# Reading a nanobody's interface with a cold shock domain

The starting design is a 125-residue nanobody (VHH) that sits across the exposed strands of its target, a bacterial cold shock domain-containing protein. A structure prediction model produced every structure and binding outcome described here, and none is a measurement.

Target sequence: MSDRLNGIVKWFSNAKGYGFIQPDEGDDVFVHHADIEMDGYRTLTEGEAVTFELVDNGTKGPRAQAVRRA

Starting nanobody: QVQLVESGGGLVQAGGSLRLSCAASGRTSGIQFMGWFRQAPGKEREFVAAIEFGDGITYYADSVKGRFTISRDNAKNTVYLQMNSLKPEDTAVYYCAAYSLADDSDSDDDFDLYWGQGTQVTVSS

The two are predicted to dock like this:
Amino acid sequence: MSDRLNGIVKWFSNAKGYGFIQPDEGDDVFVHHADIEMDGYRTLTEGEAVTFELVDNGTKGPRAQAVRRA
Amino acid sequence: QVQLVESGGGLVQAGGSLRLSCAASGRTSGIQFMGWFRQAPGKEREFVAAIEFGDGITYYADSVKGRFTISRDNAKNTVYLQMNSLKPEDTAVYYCAAYSLADDSDSDDDFDLYWGQGTQVTVSS
């Protein structure tokens, strides 16, 4: 069972397909384009509201999965 | 495996400057970006700055824009954070981070995010 959280895209590289999300609470969390759920080209925009599941990768740090535009 | 070693932290008066360094070693050929995060006592870890390898595009948190500059020595897989006009609210442990592709793979799960152990920056008034 994964928690579903709300956050704001802090930055996202369109060229490389990764970035960071600032959750409403908690550490900033990494997002990769492969974990974005949307039709068409998978990208995010700085300042965009999203929801996501937080995954704890132990020593690798938190990662966002199932990221959707809010 | 990538190992990150931070250096350059310390105690400085408000308005002063510090330069942090982060050297990456090990399997560094897959690194896509390196950057800096910070965590003040009782606060969440927040993004500070990042630089993409290859094209050199930089990103900054709004709270540090105009005061901090991230740069890279391409030949040594080392990044620097020049911190100017330091404020007491910049007091935190600063962590280096690196995002690296694990092996040459199309898999969505074949990447690693590495963290250093952190270096303390203390800004006194």

Numbering runs sequentially along each chain, without an antibody scheme. The binder's Phe33, Phe37, Tyr99 and Leu113 gather over an aromatic patch formed by target Tyr18, Phe20 and Phe30. Binder Phe47 and Tyr59 meet target Trp11, framework Arg45 follows the target loop at Asp27 and Asp28, and Asp112 in CDR3 forms a salt bridge with target Lys60.

Each candidate is compared with the baseline, the best design up to that point. Substituted residues always belong to the binder.

## 1. Positions 33, 50 and 108

Phe33 in CDR1 rests on target Tyr18, Phe20 and Phe30, Ala50 in CDR2 grazes target Trp11, and Asp108 in CDR3 has no steady partner. What follows from Phe33 to Leu, Ala50 to Val and Asp108 to Thr together?

The modelled interaction gets weaker, and no reliable pose emerges. Removing a ring from the aromatic patch is a plausible cause, but the substitutions are not tested separately.

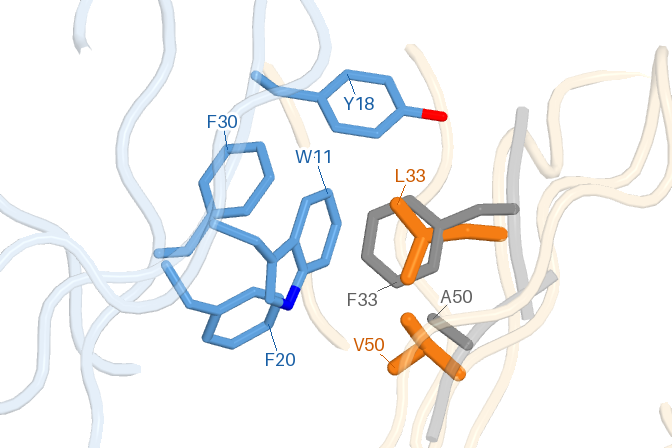
Phe33 to Leu and Ala50 to Val near target Trp11, Tyr18, Phe20 and Phe30, with old side chains gray, new ones orange and target residues blue. Each close-up shows one of several predicted models, with close polar atoms joined by dashes; the text counts only contacts that most of the models share.

## 2. Position 59

Tyr59 in CDR2 lies against target Trp11 and Ser13 and hydrogen-bonds to the serine. How does Tyr59 to Leu fare?

The candidate is predicted to bind worse, and its placement is uncertain. Leucine is hydrophobic, but probably cannot match a flat ring beside the tryptophan.

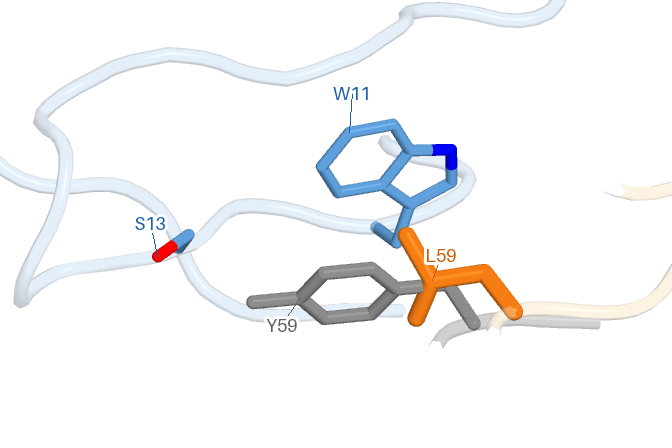
Tyr59 to Leu beside target Trp11 and Ser13.

## 3. Position 59 again

What about Tyr59 to Glu, which puts an acid where the tyrosine meets target Trp11 and Ser13?

The predicted loss is large, again without a dependable pose. Glutamate can accept hydrogen bonds, but it likely covers the tryptophan poorly and brings a charge that is costly to bury.

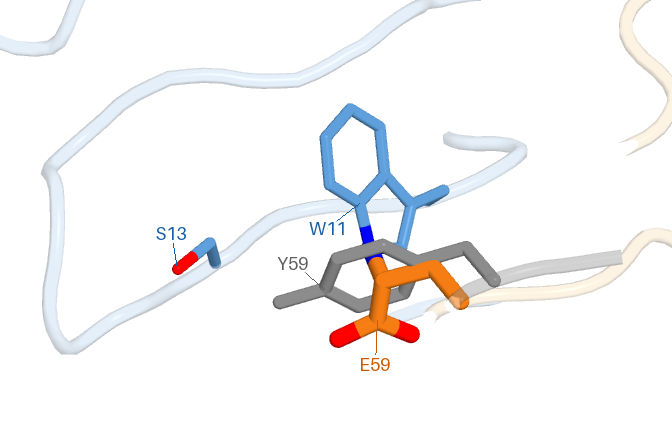
Tyr59 to Glu beside target Trp11 and Ser13.

## 4. Positions 32, 33 and 111

Gln32 in CDR1 touches target Tyr18 and makes a backbone hydrogen bond to it. Phe33 covers the aromatic patch, and Phe111 in CDR3 just reaches target Arg63. What comes of Gln32 to Pro, Phe33 to Asn and Phe111 to Trp?

The modelled interaction gets much weaker, with no settled arrangement. Proline restricts the backbone and asparagine gives up ring contact, either of which could contribute, as could the bulkier tryptophan.

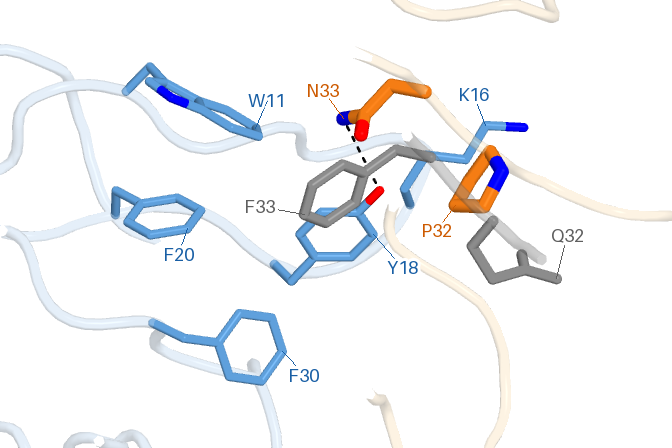
Phe33 to Asn and Gln32 to Pro near target Trp11, Lys16, Tyr18, Phe20 and Phe30.

## 5. Positions 53, 111 and 113

Phe53 in CDR2 makes a backbone hydrogen bond to target Lys16, Phe111 brushes target Arg63, and Leu113 in CDR3 leans on target Phe20 and Phe30. How do Phe53 to Arg, Phe111 to Asp and Leu113 to Tyr perform?

This candidate is predicted to bind worse and cannot be placed with confidence. Arginine near a lysine may be unfavorable, but the cause remains unresolved.

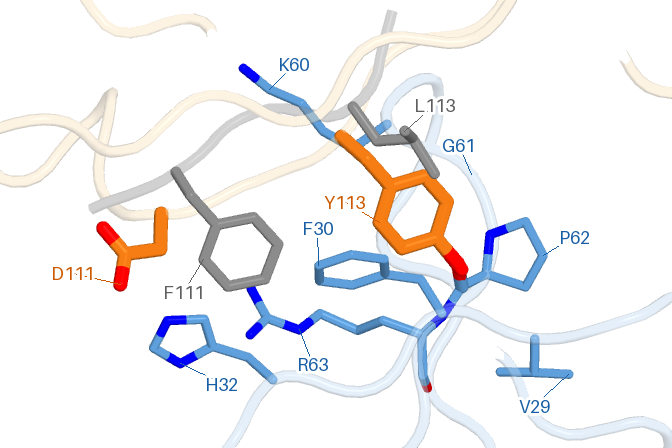
Leu113 to Tyr and Phe111 to Asp near target Phe30, His32, Lys60, Pro62 and Arg63.

## 6. Position 53

Phe53 has a backbone hydrogen bond with target Lys16. What does Phe53 to Val do alone?

Predicted binding is about the same, and the starting design remains the baseline. Valine keeps the bond, while nearby contacts shift a little. The ring seems dispensable, as suits an interaction made through the backbone.

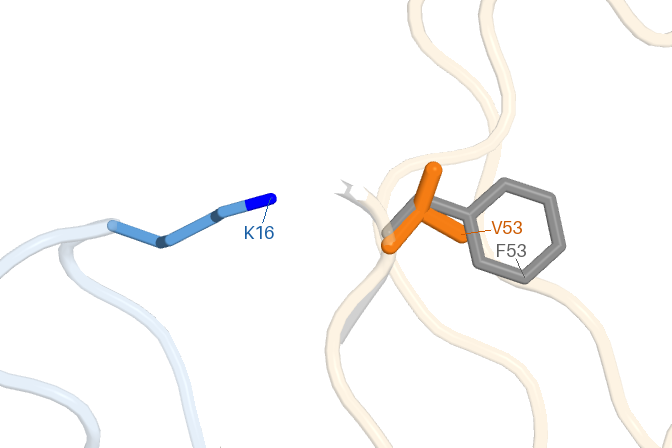
Phe53 to Val beside target Lys16.

## 7. Positions 50, 52 and 111

Ala50 skims target Trp11, Glu52 in CDR2 hydrogen-bonds to target Ser13, and Phe111 lightly meets target Arg63. What happens with Ala50 to Arg, Glu52 to Asp and Phe111 to Tyr?

A large predicted loss follows, with no trustworthy pose. A long, charged arginine may not fit where alanine sits, although the other substitutions could share responsibility.

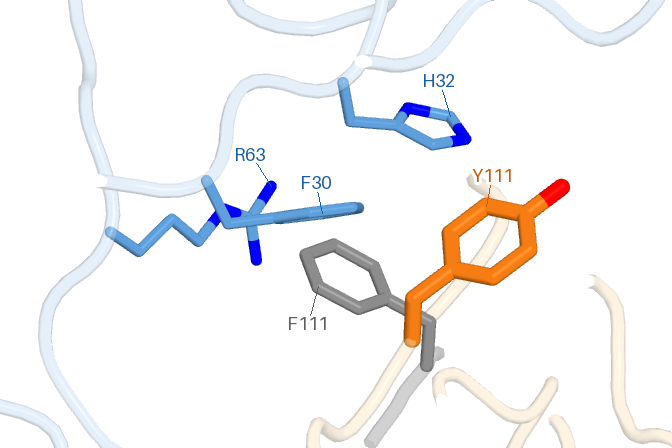
Phe111 to Tyr, with the variant laid onto the earlier design's pose, near target Phe30, His32 and Arg63.

## 8. Position 99

Tyr99 in CDR3 contacts target Tyr18 and Phe30. What is the effect of a larger ring, Tyr99 to Trp?

The modelled interaction gets weaker. Tryptophan meets target Phe20 and Phe30, binder Asp109 gains contacts, and binder Glu44, Phe53 and Leu113 lose some. These exchanges do not clearly explain the result, though the extra bulk may disturb the fit.

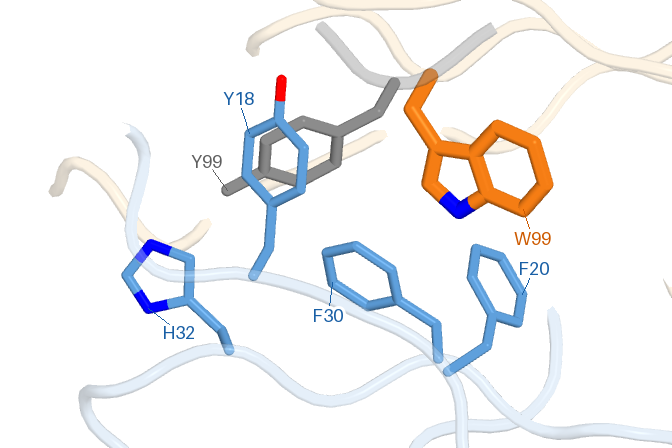
Tyr99 to Trp among target Tyr18, Phe20, Phe30 and His32.

## 9. Positions 32, 109 and 113

Gln32 sits against target Tyr18, Asp109 in CDR3 scarcely reaches target Arg63, and Leu113 lies on target Phe20 and Phe30. What results from Gln32 to Asp, Asp109 to Glu and Leu113 to Gln?

The candidate is predicted to bind better and becomes the baseline, carrying all three substitutions forward. Asp32 forms a salt bridge with target Lys16 and a hydrogen bond to Tyr18. Glu109 contacts target His32 and Ala34 and makes a backbone hydrogen bond to Arg63. Gln113 hydrogen-bonds to the backbone of target Lys60 and Pro62, while binder Tyr99 trades target Tyr18 for Phe20.

Better polar pairing around the aromatic patch probably helps, but no single substitution can take the credit.

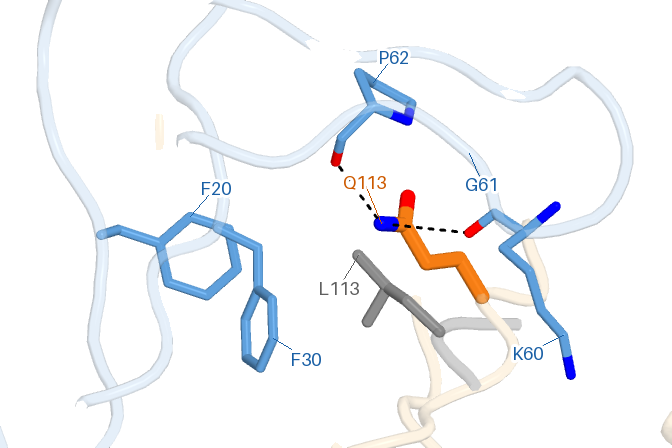
Leu113 to Gln near target Phe20, Phe30, Lys60, Gly61 and Pro62.

## 10. Position 109

Glu109 touches target His32 and Ala34 and has a backbone hydrogen bond with Arg63. How does Glu109 to Phe compare?

The result is a predicted loss. Phenylalanine retains the same partners, so the contacts offer no explanation. An acid may simply be more comfortable near the target's histidine and arginine.

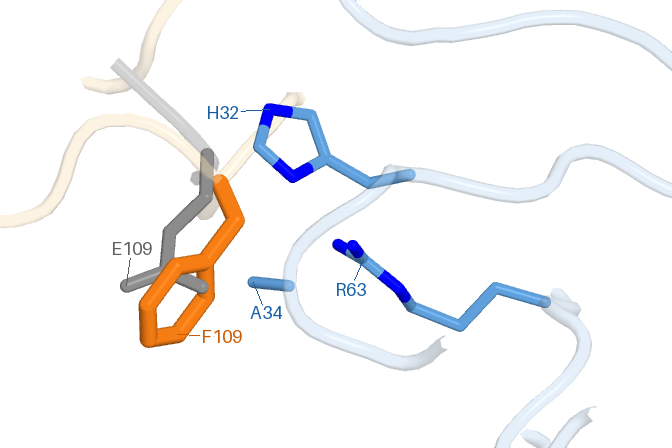
Glu109 to Phe near target His32, Ala34 and Arg63.

## 11. Position 108

In this baseline, Asp108 makes a backbone hydrogen bond to target His32. What does reversing its charge, Asp108 to Arg, bring?

The modelled interaction gets much weaker. Arginine forms a salt bridge with target Asp35 and reaches Gln65 and Arg63. Elsewhere, binder Arg45 loses its backbone bond to target Asp28, binder Glu46 its salt bridge with target Lys10, and Gln113 its packing against target Lys60. The new pairing seems to come at the cost of shifting the whole binder.

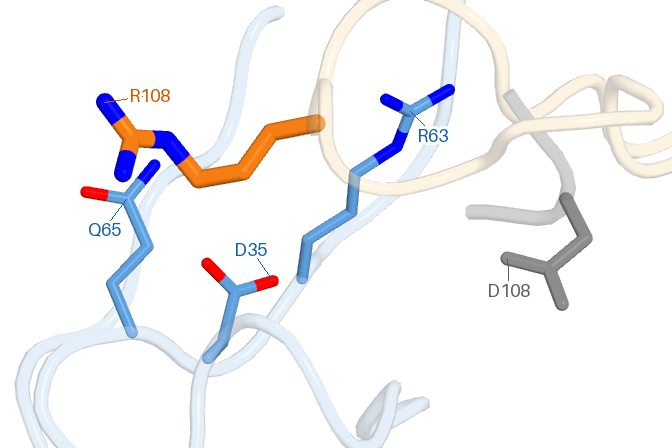
Asp108 to Arg, with the old binder laid onto the new pose, near target Asp35, Arg63 and Gln65.

## 12. Positions 33, 99 and 109

Phe33 and Tyr99 share the aromatic patch, while Glu109 meets target His32, Ala34 and Arg63. Where do Phe33 to Ile, Tyr99 to Arg and Glu109 to Ser lead?

The candidate is predicted to bind far worse, and its position is unresolved. Taking both rings off the patch is a likely cause, though the serine's share is unknown.

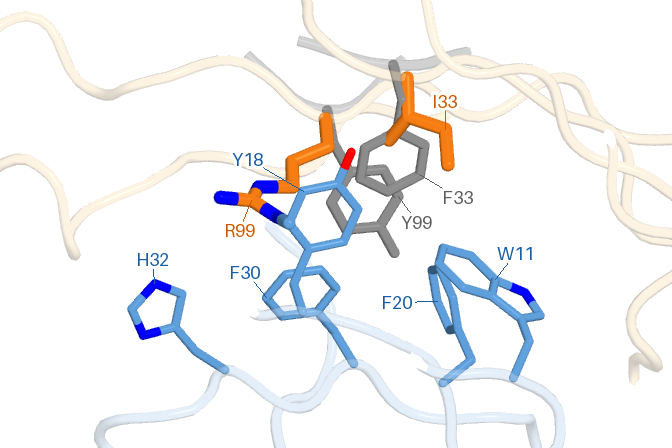
Phe33 to Ile and Tyr99 to Arg near target Trp11, Tyr18, Phe20, Phe30 and His32.

## 13. Position 52

Glu52 hydrogen-bonds to target Ser13 and touches Lys16. What happens with Glu52 to Leu?

There is a predicted gain, and Leu52 joins the baseline. Leucine nestles against target Lys16 and Tyr18, where the lysine's hydrocarbon stem and the tyrosine's ring probably suit a nonpolar neighbor. Both position 52 and Tyr59 give up their hydrogen bonds to target Ser13, suggesting that Tyr59 matters mainly for its ring.

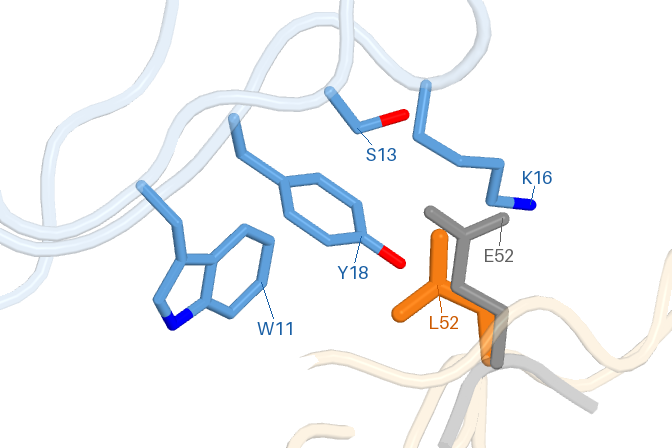
Glu52 to Leu among target Trp11, Ser13, Lys16 and Tyr18.

## 14. Position 99 again

Tyr99 now spans target Phe20 and Phe30. How does Tyr99 to Ile fare?

The modelled interaction gets weaker. Isoleucine reaches only Phe30. Binder Phe33 exchanges target Phe30 for Trp11, and Glu109 loses its bond to target Arg63. With tryptophan also unfavorable, tyrosine's size and shape seem well matched to this space.

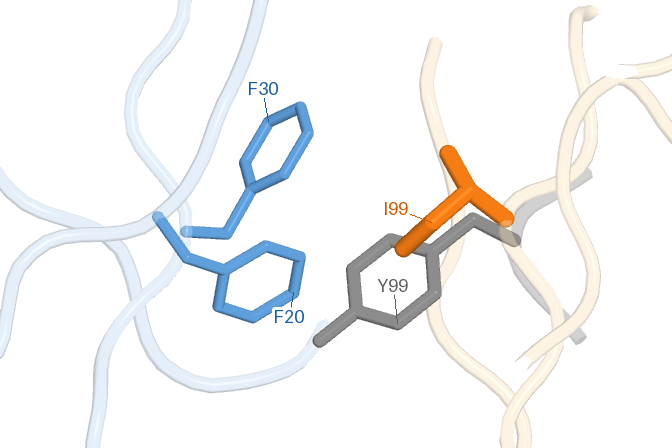
Tyr99 to Ile beside target Phe20 and Phe30.

## 15. Position 108 again

Asp108 makes only glancing contact with target His32 in the current baseline. What does Asp108 to Asn change?

Predicted binding is essentially unchanged, so the baseline keeps aspartate. Asparagine makes a backbone hydrogen bond to target His32. A small polar residue appears sufficient here, with or without a negative charge.

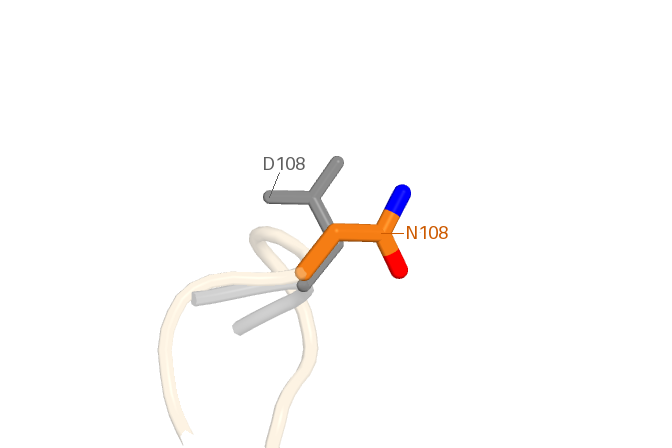
Asp108 to Asn, with no target residue close enough to be drawn.

## 16. Positions 32, 50 and 111

Asp32 pairs with target Lys16 and Tyr18, Ala50 grazes target Trp11, and Phe111 now lies against target Tyr18, Phe30 and His32. What comes of Asp32 to Glu, Ala50 to Pro and Phe111 to Leu?

The predicted loss is large. Glu32 keeps the salt bridge and hydrogen bond but no longer rests on target Tyr18. Pro50 meets target Trp11, Leu111 retains only target Phe30, and binder Asp110 loses its salt bridge with target Lys60. Reduced aromatic coverage or strain from proline could be responsible.

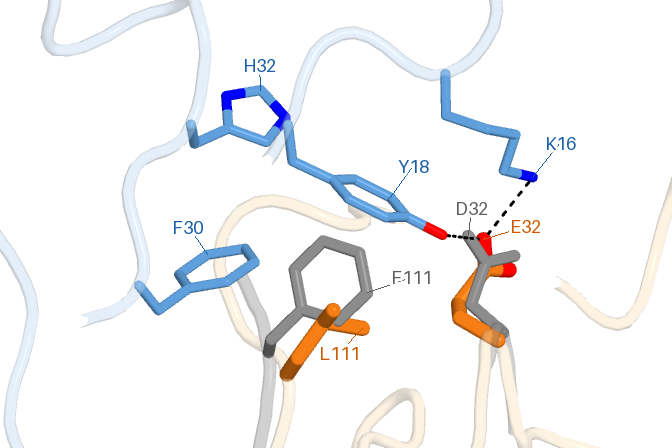
Phe111 to Leu and Asp32 to Glu near target Lys16, Tyr18, Phe30 and His32.

## 17. Position 32

Asp32 has a salt bridge to target Lys16 and both touches and hydrogen-bonds to Tyr18. How does Asp32 to Trp perform?

This candidate is predicted to bind worse. Tryptophan spreads over target Tyr18, Phe30 and His32, but the salt bridge disappears and binder Phe111 loses target Tyr18 and His32. The new ring apparently competes for surface that is already covered.

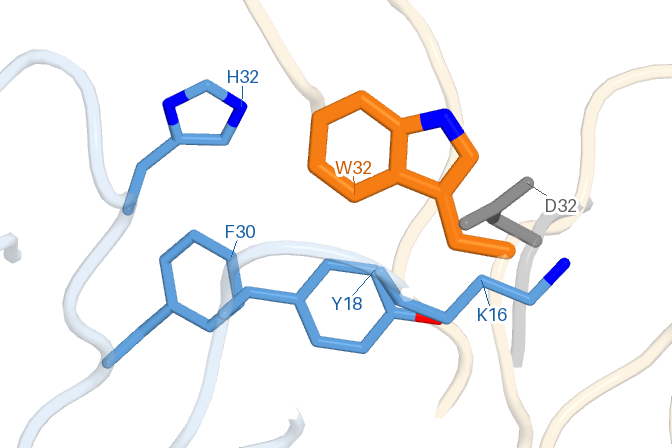
Asp32 to Trp near target Lys16, Tyr18, Phe30 and His32.

## 18. Position 113

Gln113 lies along target Lys60 and Gly61 and hydrogen-bonds to the backbone of Lys60 and Pro62. What is the effect of Gln113 to His?

The modelled interaction gets weaker. Histidine touches only target Gly61, and binder Asp110 loses its salt bridge with target Lys60. Glutamine's flexible amide likely reaches backbone groups that the stiffer ring cannot.

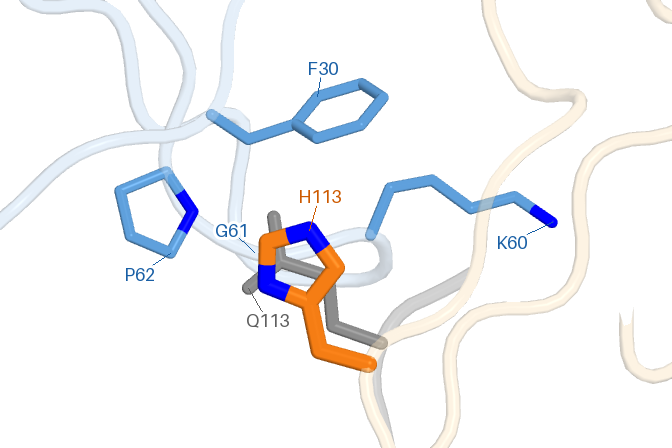
Gln113 to His near target Phe30, Lys60, Gly61 and Pro62.

## What this target wants

The best design is candidate 13, which carries Gln32 to Asp, Glu52 to Leu, Asp109 to Glu and Leu113 to Gln. It is predicted to bind far better than the starting design, with a confidently modelled interface.

Final nanobody: QVQLVESGGGLVQAGGSLRLSCAASGRTSGIDFMGWFRQAPGKEREFVAAILFGDGITYYADSVKGRFTISRDNAKNTVYLQMNSLKPEDTAVYYCAAYSLADDSDSDEDFDQYWGQGTQVTVSS

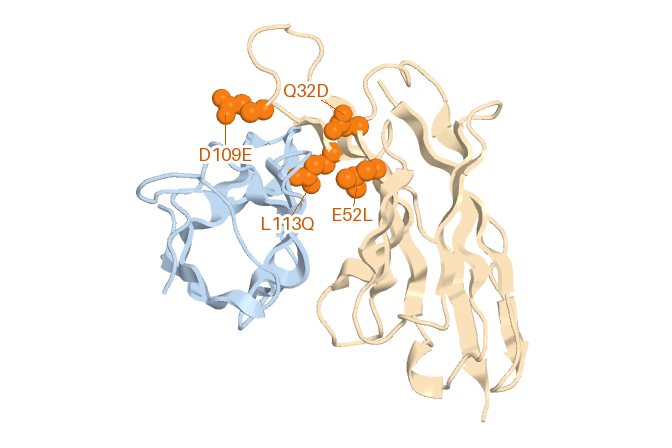
The final complex, with the target pale blue, the binder pale orange and side chains that differ from the start shown as orange spheres.

The predictions favor an aromatic center. Binder Phe33, Tyr99 and Phe111 cover target Tyr18, Phe20 and Phe30, although Phe33 and Phe111 are only ever replaced alongside other residues. Tyr59 supplies a ring beside target Trp11, and nonpolar Leu52 suits target Lys16 and Tyr18. Framework Phe37, Arg45 and Phe47 also carry contacts but go untested.

Around that center, the predictions favor well-placed polar groups: Asp32 for target Lys16 and Tyr18, Glu109 near target His32 and Arg63, and Gln113 for the backbone of target Lys60 and Pro62. Binder Asp110 and Asp112 both pair with target Lys60. Position 53 tolerates valine, and position 108 asparagine.

They disfavor removing the ring at 59, resizing it at 99, adding rings at 32, 109 or 113, and placing arginine at 108. Every candidate that replaces Ala50 also shows a predicted loss, though always with other substitutions. A new contact appears worthwhile only when it outweighs what it displaces.